# A nanobody against an actinomycete HNH endonuclease

A tryptophan stands out at this binding site, set in a short helix near the target's C-terminus, apart in sequence from the strands and helices that supply most of the other contacts. The target is an HNH endonuclease from Actinomycetota, and the binder is a 124-residue nanobody. All structures and outcomes here are computed predictions, unverified by experiment.

Target sequence: MEAVLRRAQNVSLDYQPGFFRANGWLSLNIGSTSRRLYKLGRDDYVALVDRANNEPILLLELGERHYWWFQSRFYIDIDGLSEDEVNALLVTRLQRERQHIANAQATIASGTQPQPSGRKKIPEDVKQLVMVRDGAKCAYCGSTVDIQFDHIIPISLGGSSNPENLQILCGPCNRRKGAGVAIDPRYINPQTTSSATTTPTLPHDQSVPWWQQPGMQS

Starting nanobody: QVQLVESGGGLVQAGDSLRVSCAGSGFTFILYILGWFRQAPGKEREFVASIQPSGDTYYADSVRGRFTISRDNAESMMYLQMNSLKPEDTAVYYCAAVNPLSLTSSGKPKSVYWGQGTQVTVSS

Here is the predicted structure of the unmutated complex.
Amino acid sequence: MEAVLRRAQNVSLDYQPGFFRANGWLSLNIGSTSRRLYKLGRDDYVALVDRANNEPILLLELGERHYWWFQSRFYIDIDGLSEDEVNALLVTRLQRERQHIANAQATIASGTQPQPSGRKKIPEDVKQLVMVRDGAKCAYCGSTVDIQFDHIIPISLGGSSNPENLQILCGPCNRRKGAGVAIDPRYINPQTTSSATTTPTLPHDQSVPWWQQPGMQS
Amino acid sequence: QVQLVESGGGLVQAGDSLRVSCAGSGFTFILYILGWFRQAPGKEREFVASIQPSGDTYYADSVRGRFTISRDNAESMMYLQMNSLKPEDTAVYYCAAVNPLSLTSSGKPKSVYWGQGTQVTVSS
């Protein structure tokens, strides 16, 4: 069982600054849809970006979906995770990514060929976990014959022997496998520019939503 | 964990000024609508003032022109400057915070966070 905190690749944030130090619009893009969230001054926007670089920000709750912003990425949580839980998950994920890159860089710098013992370094319990997980079938074609354990990222490039870096391939599919790269597309919709009007400080429009929440009186 | 802590209340005379403060922690202060509410003995809690992330402000008619709400996003502080105080301003003053983008399906805020309150007493 795993907590659902998944990267939202179709989400981005856009800030359209105003003229002459006027407040700008902060907008959230989800796929091809864009919505304005806030008018913010540039200093407040910069402070928000700096905060997001150091800790996850809960940006939007829409139904069961909680949208989190951390550094340059966005994430969706449907389990009602706390900020501390989200922070723990993301910091840990980032640490694993950095270690993965460092391992790969060390391997390239050493000039070492992939070691044959890499196949022998997979613990038996990890092999059994992967076999149960994948149904003892090739991930590409579903064959149950000539099954091999394959490192998704090769050990020679810093790949681990953890279950998440292992798959089952048959001999033919394993030989056809090449290095693949997925590119994370990003969509930006800069549609919304409109004249700002000075807002009068009349209480009627804004005080109505607040007075409708008196249930905080015990 | 969201926390709001008021301070600066006290006993003053009619016509005096007083500033109350609210310190916020455990949430992204910049994104929240903030407000001041008050509750006099035997009365329901009532709206005093609110301030949007944009800096736009709103006031109850009973305090307009006398009270000024402000926020310092860098320090995560909200203030209420109360001038020309009257005995009817006597109440416990509460700060409140709402994320306007965390709404129920009916469009109401999922949560309103409250401070513990600070007493303001204005004697005649």
């Amino acid at each position: 069982m795993e907590a659902v905190l998944r990267r939202a690749q179709n989400v981005s944030l856009d800030y359209q600054p105003g003229f002459f130090r006027a407040n700008g619009w902060l907008s959230l893009n989800i796929g091809s849809t864009s919505r304005r969230l806030y008018k913010l001054g540039r200093d407040d926007y910069v402070a928000l970006v700096d905060r997001a670089n150091n800790e996850p920000i809960l940006l939007l709750e829409l139904g069961e979906r909680h949208y989190w912003w951390f550094q340059s990425r966005f994430y969706i949580d449907i389990d009602g995770l706390s900020e501390d839980e989200v922070n723990a998950l993301l910091v840990t994920r980032l640490q694993r990514e950095r270690q993965h890159i460092a391992n790969a860089q060390a391997t390239i710098a050493s000039g070492t060929q992939p070691q044959p013992s890499g196949r022998k370094k997979i613990p038996e319990d990890v092999k059994q976990l992967v076999m149960v997980r994948d149904g003892a079938k090739c991930a590409y074609c579903g064959s149950t014959v000539d099954i091999q354990f394959d490192h998704i990222i090769p050990i020679s490039l810093g790949g681990s022997s953890n279950p998440e870096n292992l798959q089952i391939l048959c001999g033919p599919c394993n030989r056809r496998k090449g290095a693949g790269v997925a590119i994370d597309p990003r969509y930006i919709n800069p549609q919304t520019t409109s004249s700002a009007t000075t807002t009068p400080t009349l209480p009627h429009d804004q005080s109505v939503p607040w007075w409708q929440q008196p249930g905080m009186q015990s | 964990q969201v926390q709001l802590v008021e301070s600066g209340g006290g006993l003053v005379q009619a016509g005096d000024s007083l500033r109350v403060s609210c310190a916020g922690s455990g949430f992204t202060f910049i994104l929240y609508i903030l407000g001041w509410f008050r509750q006099a003995p035997g009365k329901e809690r009532e709206f005093v003032a609110s301030i949007q992330p944009s800096g736009d402000t709103y006031y109850a008619d009973s305090v307009r022109g006398r009270f000024t709400i402000s926020r310092d996003n860098a320090e995560s502080m909200m203030y209420l400057q109360m001038n020309s105080l009257k005995p009817e301003d006597t109440a416990v003053y509460y700060c409140a915070a709402v994320n306007p983008l965390s709404l129920t399906s009916s469009g109401k805020p999922k949560s309103v966070y409250w401070g513990q309150g600070t007493q303001v007493t204005v004697s005649s």

Numbering is sequential along each chain and follows no antibody convention. The tryptophan is the target's Trp210, which initially rests against the binder's Ile33, Phe37, Phe47, Ser50, Ala96 and Val98. CDR1 meets the target helix bearing Leu48 and Arg51, while CDR3 runs past the target's Tyr38 and Glu61. All mutations are in the binder, and each variant is compared with the working design, the best so far.

## The binder's loops and the target's tail

Checked in silico, L103T looks like a wash. Leucine at this CDR3 position only grazes the target's Glu61, and the smaller threonine does the same. The pose shifts and the binder's Ile30 reaches the target's Leu40, with no net benefit. The starting sequence remains the working design.

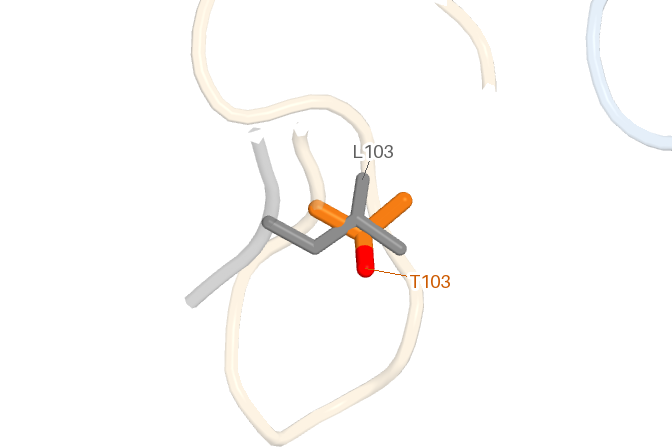
Close-up of L103T with the old side chain gray and the new one orange; target residues, blue in these views, are too distant to appear here. Here and below, any dashes link polar atoms that lie close in one sampled model; the text follows the consensus of the predictions, so the two can differ.

The predicted outcome of F27L with Y59K is a less stable complex. In CDR1, Phe27 makes a backbone hydrogen bond to the target's Arg51, whereas Leu27 merely brushes Glu83. In CDR2, Lys59 pairs its backbone with the target's Leu202 and His204, where tyrosine made only glancing contact. CDR1 picks up some packing, but the binder's Ile30 leaves Ala47, its Asn73 loses a hydrogen bond to Asp44, and its Lys110 loses a salt bridge to Glu61. The losses presumably outweigh the gains, though neither mutation can be singled out. Both are dropped.

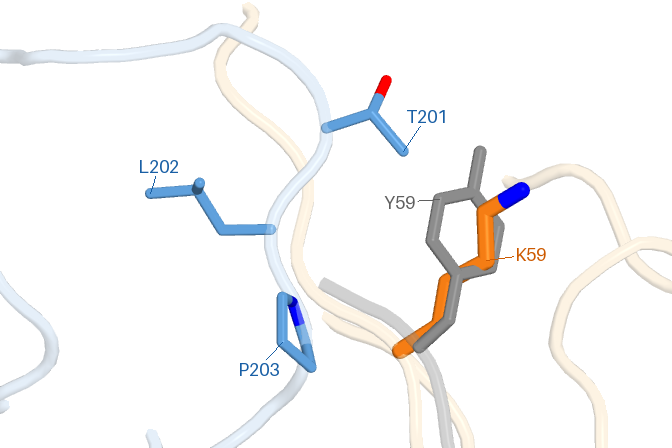
Y59K beside the target's Thr201, Leu202 and Pro203.

With P109L applied, binding is presumably enhanced. Pro109 in CDR3 has no lasting contact, while leucine packs against the target's Trp210 and Met216. The pose shifts, bringing the target's Trp211 against the binder's Phe37, Phe47 and Ser50. Phe47 and Ala96 give up Trp210, and Lys110 loses its packing on Glu61. A longer nonpolar side chain seems to help gather the target's hydrophobic tail onto the nanobody. P109L enters the working design.

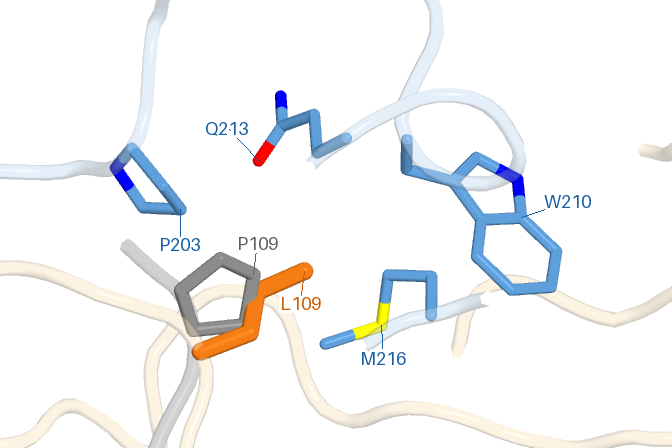
P109L with the target's Pro203, Trp210, Gln213 and Met216.

In silico, T28E looks like a large downgrade. Thr28 in CDR1 sits against the target's Arg51 and Ile57, and with glutamate the model finds no reliable binding pose. A nearby arginine might seem to invite an acid, but a long, charged side chain may fit poorly where compact threonine meets isoleucine. Thr28 stays.

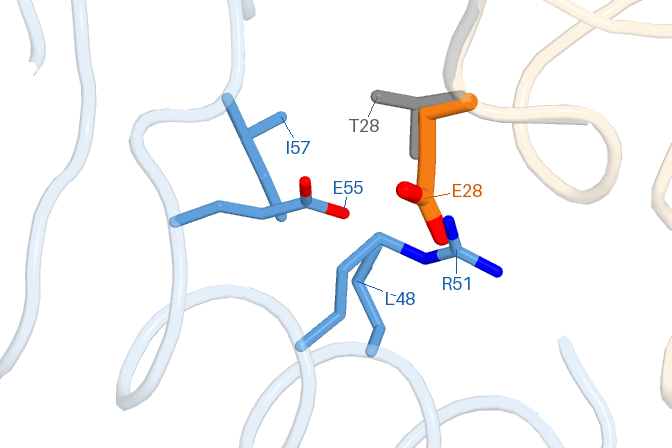
T28E laid onto the earlier design's pose, near the target's Leu48, Arg51, Glu55 and Ile57.

## CDR3 from Leu58 to Gly63 of the target

T104S is predicted to leave the complex essentially unchanged. Both threonine and serine only skim the target's Leu62 and Gly63, so the lost methyl group probably has little to do. The working design keeps Thr104.

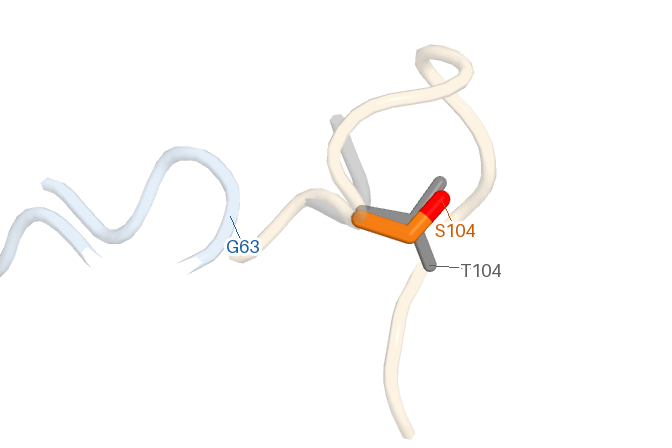
T104S near the target's Gly63.

With N99H and L103Y applied, predicted binding is enhanced. In the working design, Asn99 hardly reaches the target's Leu58. Histidine packs against it and hydrogen-bonds to both its backbone and the target's Tyr38. Tyr103 repeats what leucine does in the current pose, pairing its backbone with the target's Glu61 and Gly63 and packing on Leu62 and Pro203.

Elsewhere, the binder's Lys110 forms a salt bridge with Glu61 and its Ile30 meets Asp44, while its Pro53 leaves Tyr38. Histidine's ring, which offers both a flat surface and polar nitrogens, is a plausible source of the gain, but the mutations arrive together and share the credit. Both are carried forward.

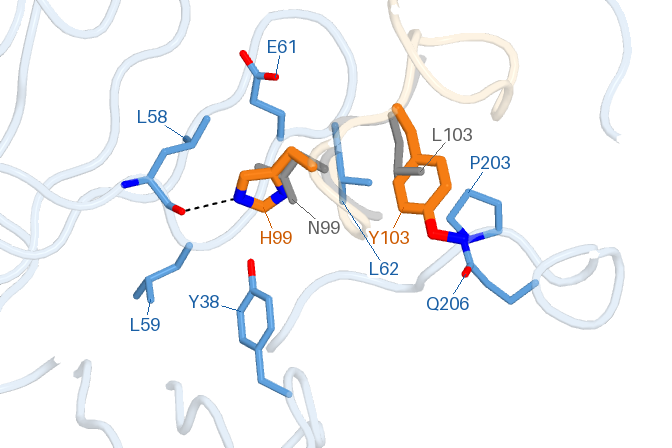
N99H and L103Y among the target's Tyr38, Leu58, Leu59, Glu61, Leu62, Pro203 and Gln206.

Checked computationally, S105E makes no real difference. Serine and glutamate alike lie at the fringe of the site, just brushing the target's Gly63, where a charge can probably stay in water. It is not adopted.

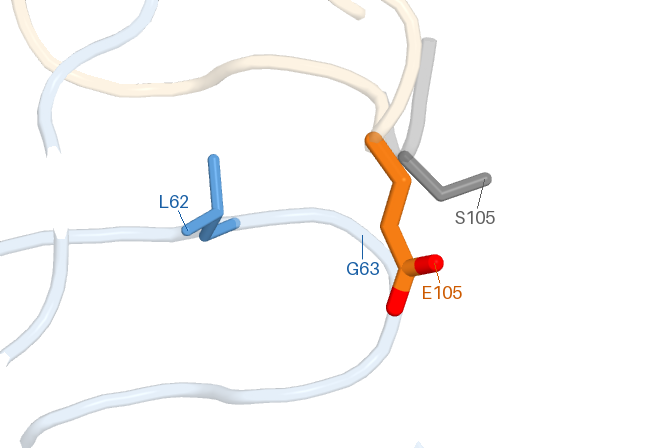
S105E near the target's Leu62 and Gly63.

## CDR1 and the target's Arg51

The modelled outcome of F27Y is a destabilized complex. The backbone hydrogen bond from Phe27 to the target's Arg51 fades to a faint contact with tyrosine. The earlier leucine variant also lost this bond, suggesting that the side chain influences how the loop presents its backbone. Phe27 is retained.

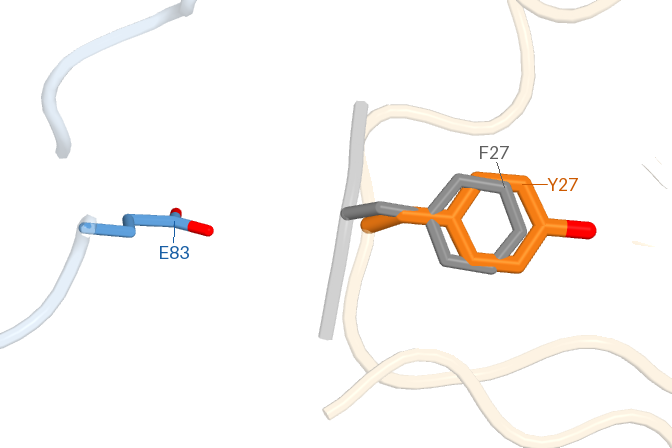
F27Y near the target's Glu83.

With T28S and Y103E applied, binding is presumably much reduced. Ser28 keeps the target's Ile57 but loses threonine's packing on Arg51. Glu103 keeps the backbone bond to the target's Glu61, but loses the one to Gly63 and the packing on Leu62 and Pro203. The pose shifts, and the binder's Ile30 leaves Asp44. Lost nonpolar surface and a new acid near Glu61 could both contribute, and this variant cannot separate them. Neither is kept.

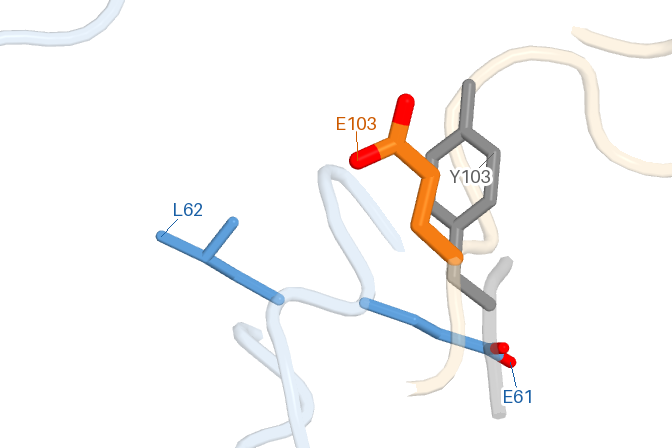
Y103E beside the target's Glu61 and Leu62, with the old binder laid onto the new pose.

In silico, F29G looks like a downgrade. Neither residue has a persistent target contact, yet the binder's Phe27 loses its bond to Arg51 and its Asn73 stops packing on Asp44. Phenylalanine likely supports CDR1 from within, and flexible glycine may loosen the loop. Phe29 stays.

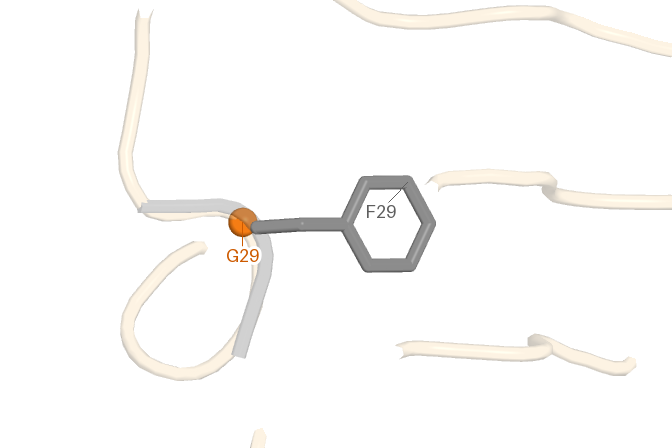
F29G, with no target residue close enough to be drawn.

## The target strand around Glu61

The computed outcome of Y103H is a complex about as stable as before. Histidine preserves the backbone bonds to the target's Glu61 and Gly63 and the packing on Pro203, giving up only Leu62. Backbone pairing appears to matter more here than the particular ring. The working design keeps Tyr103.

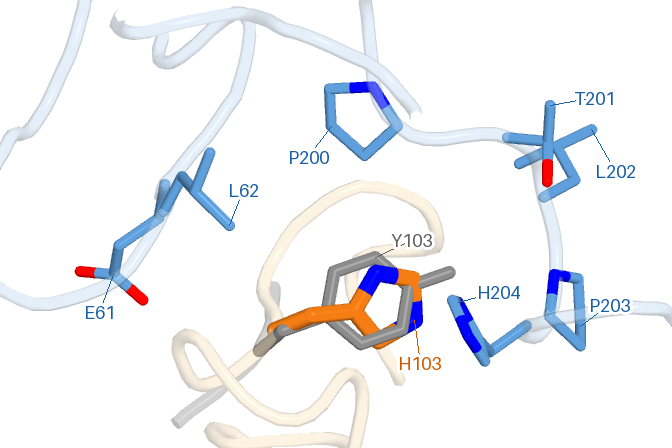
Y103H with the target's Glu61, Leu62 and Pro200 through His204.

With L101D applied, predicted binding falls sharply. Leu101 in CDR3 nestles among the target's Leu37, Tyr38 and Leu60 and pairs its backbone with Glu61. Aspartate yields no dependable pose, probably because a charge is costly to bury among these nonpolar groups. It is discarded.

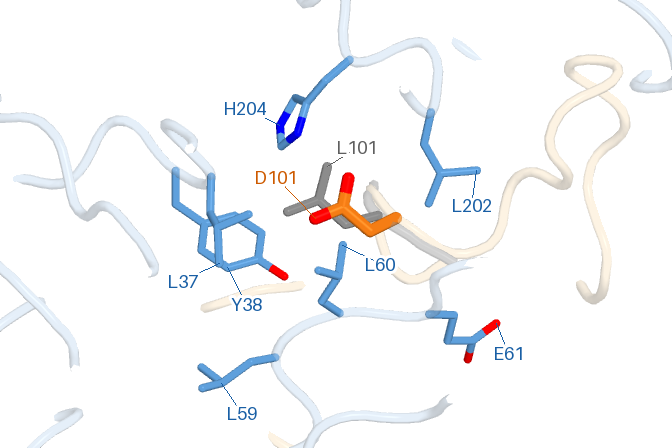
L101D among the target's Leu37, Tyr38, Leu59, Leu60, Glu61, Leu202 and His204.

Checked in silico, S102E looks like a major downgrade. Ser102 packs on the target's Glu61 and hydrogen-bonds to it. Glutamate finds a hydrogen bond to the target's His66 but puts a negative charge beside Glu61. The pose shifts, and the binder's Tyr103 loses its backbone bonds to Glu61 and Gly63. Repulsion plausibly pries this stretch of CDR3 away, and Ser102 is retained.

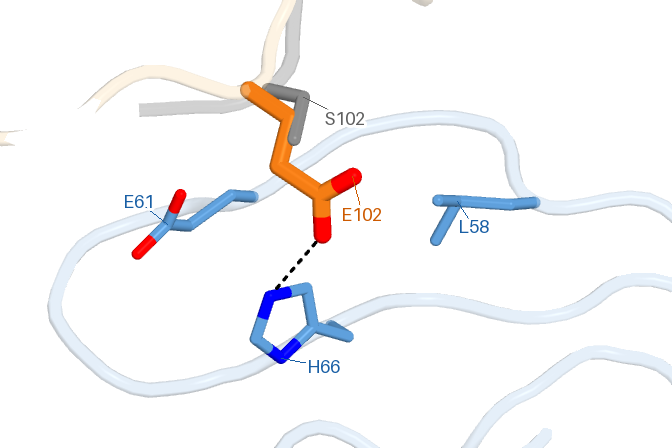
S102E near the target's Leu58, Glu61 and His66.

## Around the target's Trp210 and Tyr38

I33S is predicted to stabilize the complex. Ile33 in CDR1 packs on the target's Trp210, and serine keeps that contact while adding a hydrogen bond. In the framework, the binder's Phe37 gains the target's Met216, and its Arg45 bonds to the backbone of Gly215 and Met216. Tryptophan has a polar ring NH as well as a greasy face, so a small hydroxyl may suit it and leave room for the tail to settle. I33S joins the working design.

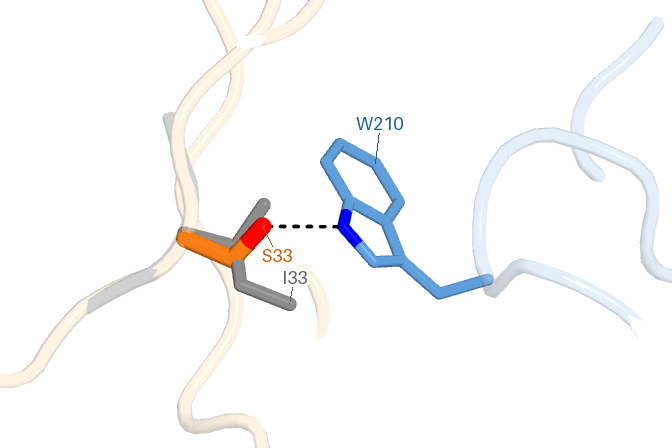
I33S beside the target's Trp210.

With L31F applied, binding is presumably far weaker. Leu31 in CDR1 packs on the target's Tyr38 and Leu48. Phenylalanine keeps both, adds Leu59 and makes a backbone hydrogen bond to Tyr38. Around it, the binder's Pro53 gains Tyr38 and its His99 gains Leu59, but Ile30 loses Leu48, His99 loses its bond to Tyr38, and Leu101 stops packing on that ring. The bulkier side chain seems to gain contacts by crowding out well-placed neighbors. Leu31 stays.

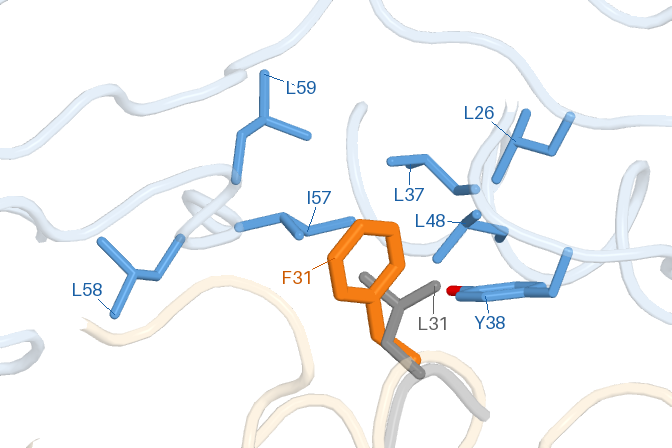
L31F among the target's Leu26, Leu37, Tyr38, Leu48, Ile57, Leu58 and Leu59.

In silico, L101A looks like a wash. Alanine loses the target's Tyr38 but retains Leu37, Leu60 and the backbone bond to Glu61. The binder's Tyr103 now packs on Leu60, perhaps compensating, while its Arg45 loses the bond to Gly215. Since shrinking this side chain is tolerated, aspartate's penalty more likely comes from charge than from lost bulk. The working design keeps Leu101.

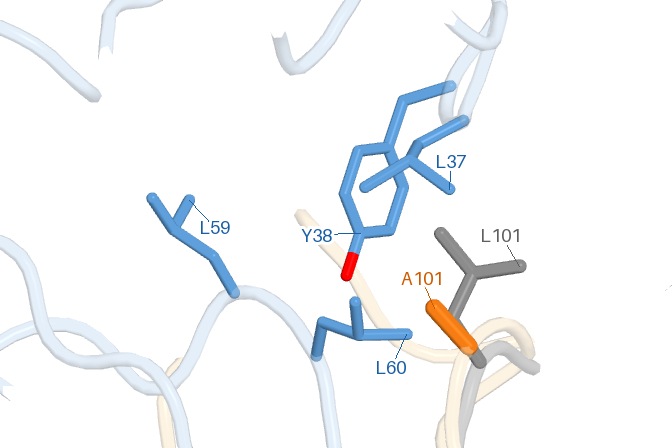
L101A with the target's Leu37, Tyr38, Leu59 and Leu60.

The predicted outcome of P53R is severe destabilization. Pro53 in CDR2 lies lightly against the target's Lys39, Leu40 and Asp44, and arginine leaves no credible pose. Such slight contacts do not explain so large an effect. Proline may shape the turn that presents the binder's Ser54 to Lys39, or arginine may simply lack room. Pro53 is retained.

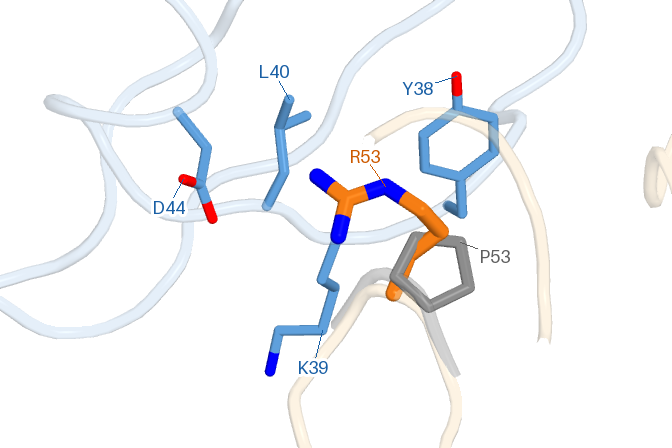
P53R near the target's Tyr38, Lys39, Leu40 and Asp44.

## The whole complex

The best design carries I33S, N99H, L103Y and P109L. It is predicted to bind far better than the starting nanobody, and its interface is modelled with confidence.

Final nanobody: QVQLVESGGGLVQAGDSLRVSCAGSGFTFILYSLGWFRQAPGKEREFVASIQPSGDTYYADSVRGRFTISRDNAESMMYLQMNSLKPEDTAVYYCAAVHPLSYTSSGKLKSVYWGQGTQVTVSS

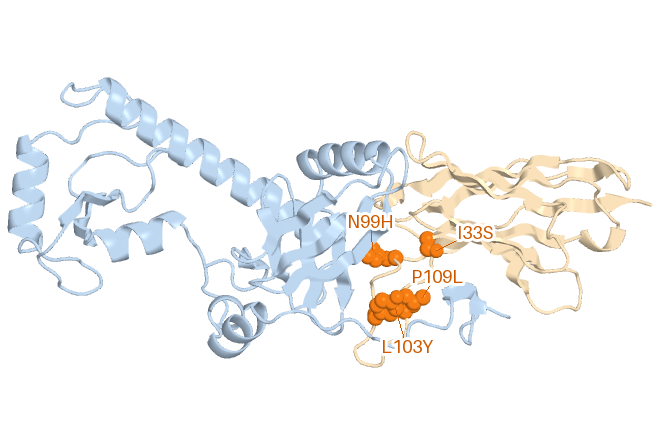
The final complex, with the target pale blue, the binder pale orange and side chains that differ from the start as orange spheres.

## What the target wants from a binder

The predictions favor a largely nonpolar bed for the target's Trp210, Trp211 and Met216. The binder supplies it with Leu109 and framework aromatics such as Phe37 and Phe47, alongside a small hydrogen-bonding serine at position 33.

Along the target's Leu58 to Gly63, they favor CDR3 backbone pairing through positions 101 and 103. Position 101 suits a nonpolar residue, leucine or alanine, and position 102 a small hydroxyl for Glu61, with the binder's Lys110 providing the opposite charge. His99, introduced together with Tyr103, links the target's Tyr38 and Leu58. Position 103 accepts histidine as well as tyrosine, and peripheral positions 104 and 105 tolerate the substitutions tried.

Near the target's Tyr38, Leu48 and Arg51, the predictions favor compact Thr28 and aliphatic Ile30 and Leu31 in the binder. Its Phe27, Phe29 and Pro53 are worth preserving despite little direct contact, probably for loop shape. The changes to avoid are acids at binder positions 28, 101 and 102, and possibly 103, along with a bulky ring at 31, tyrosine at 27, glycine at 29 and arginine at 53.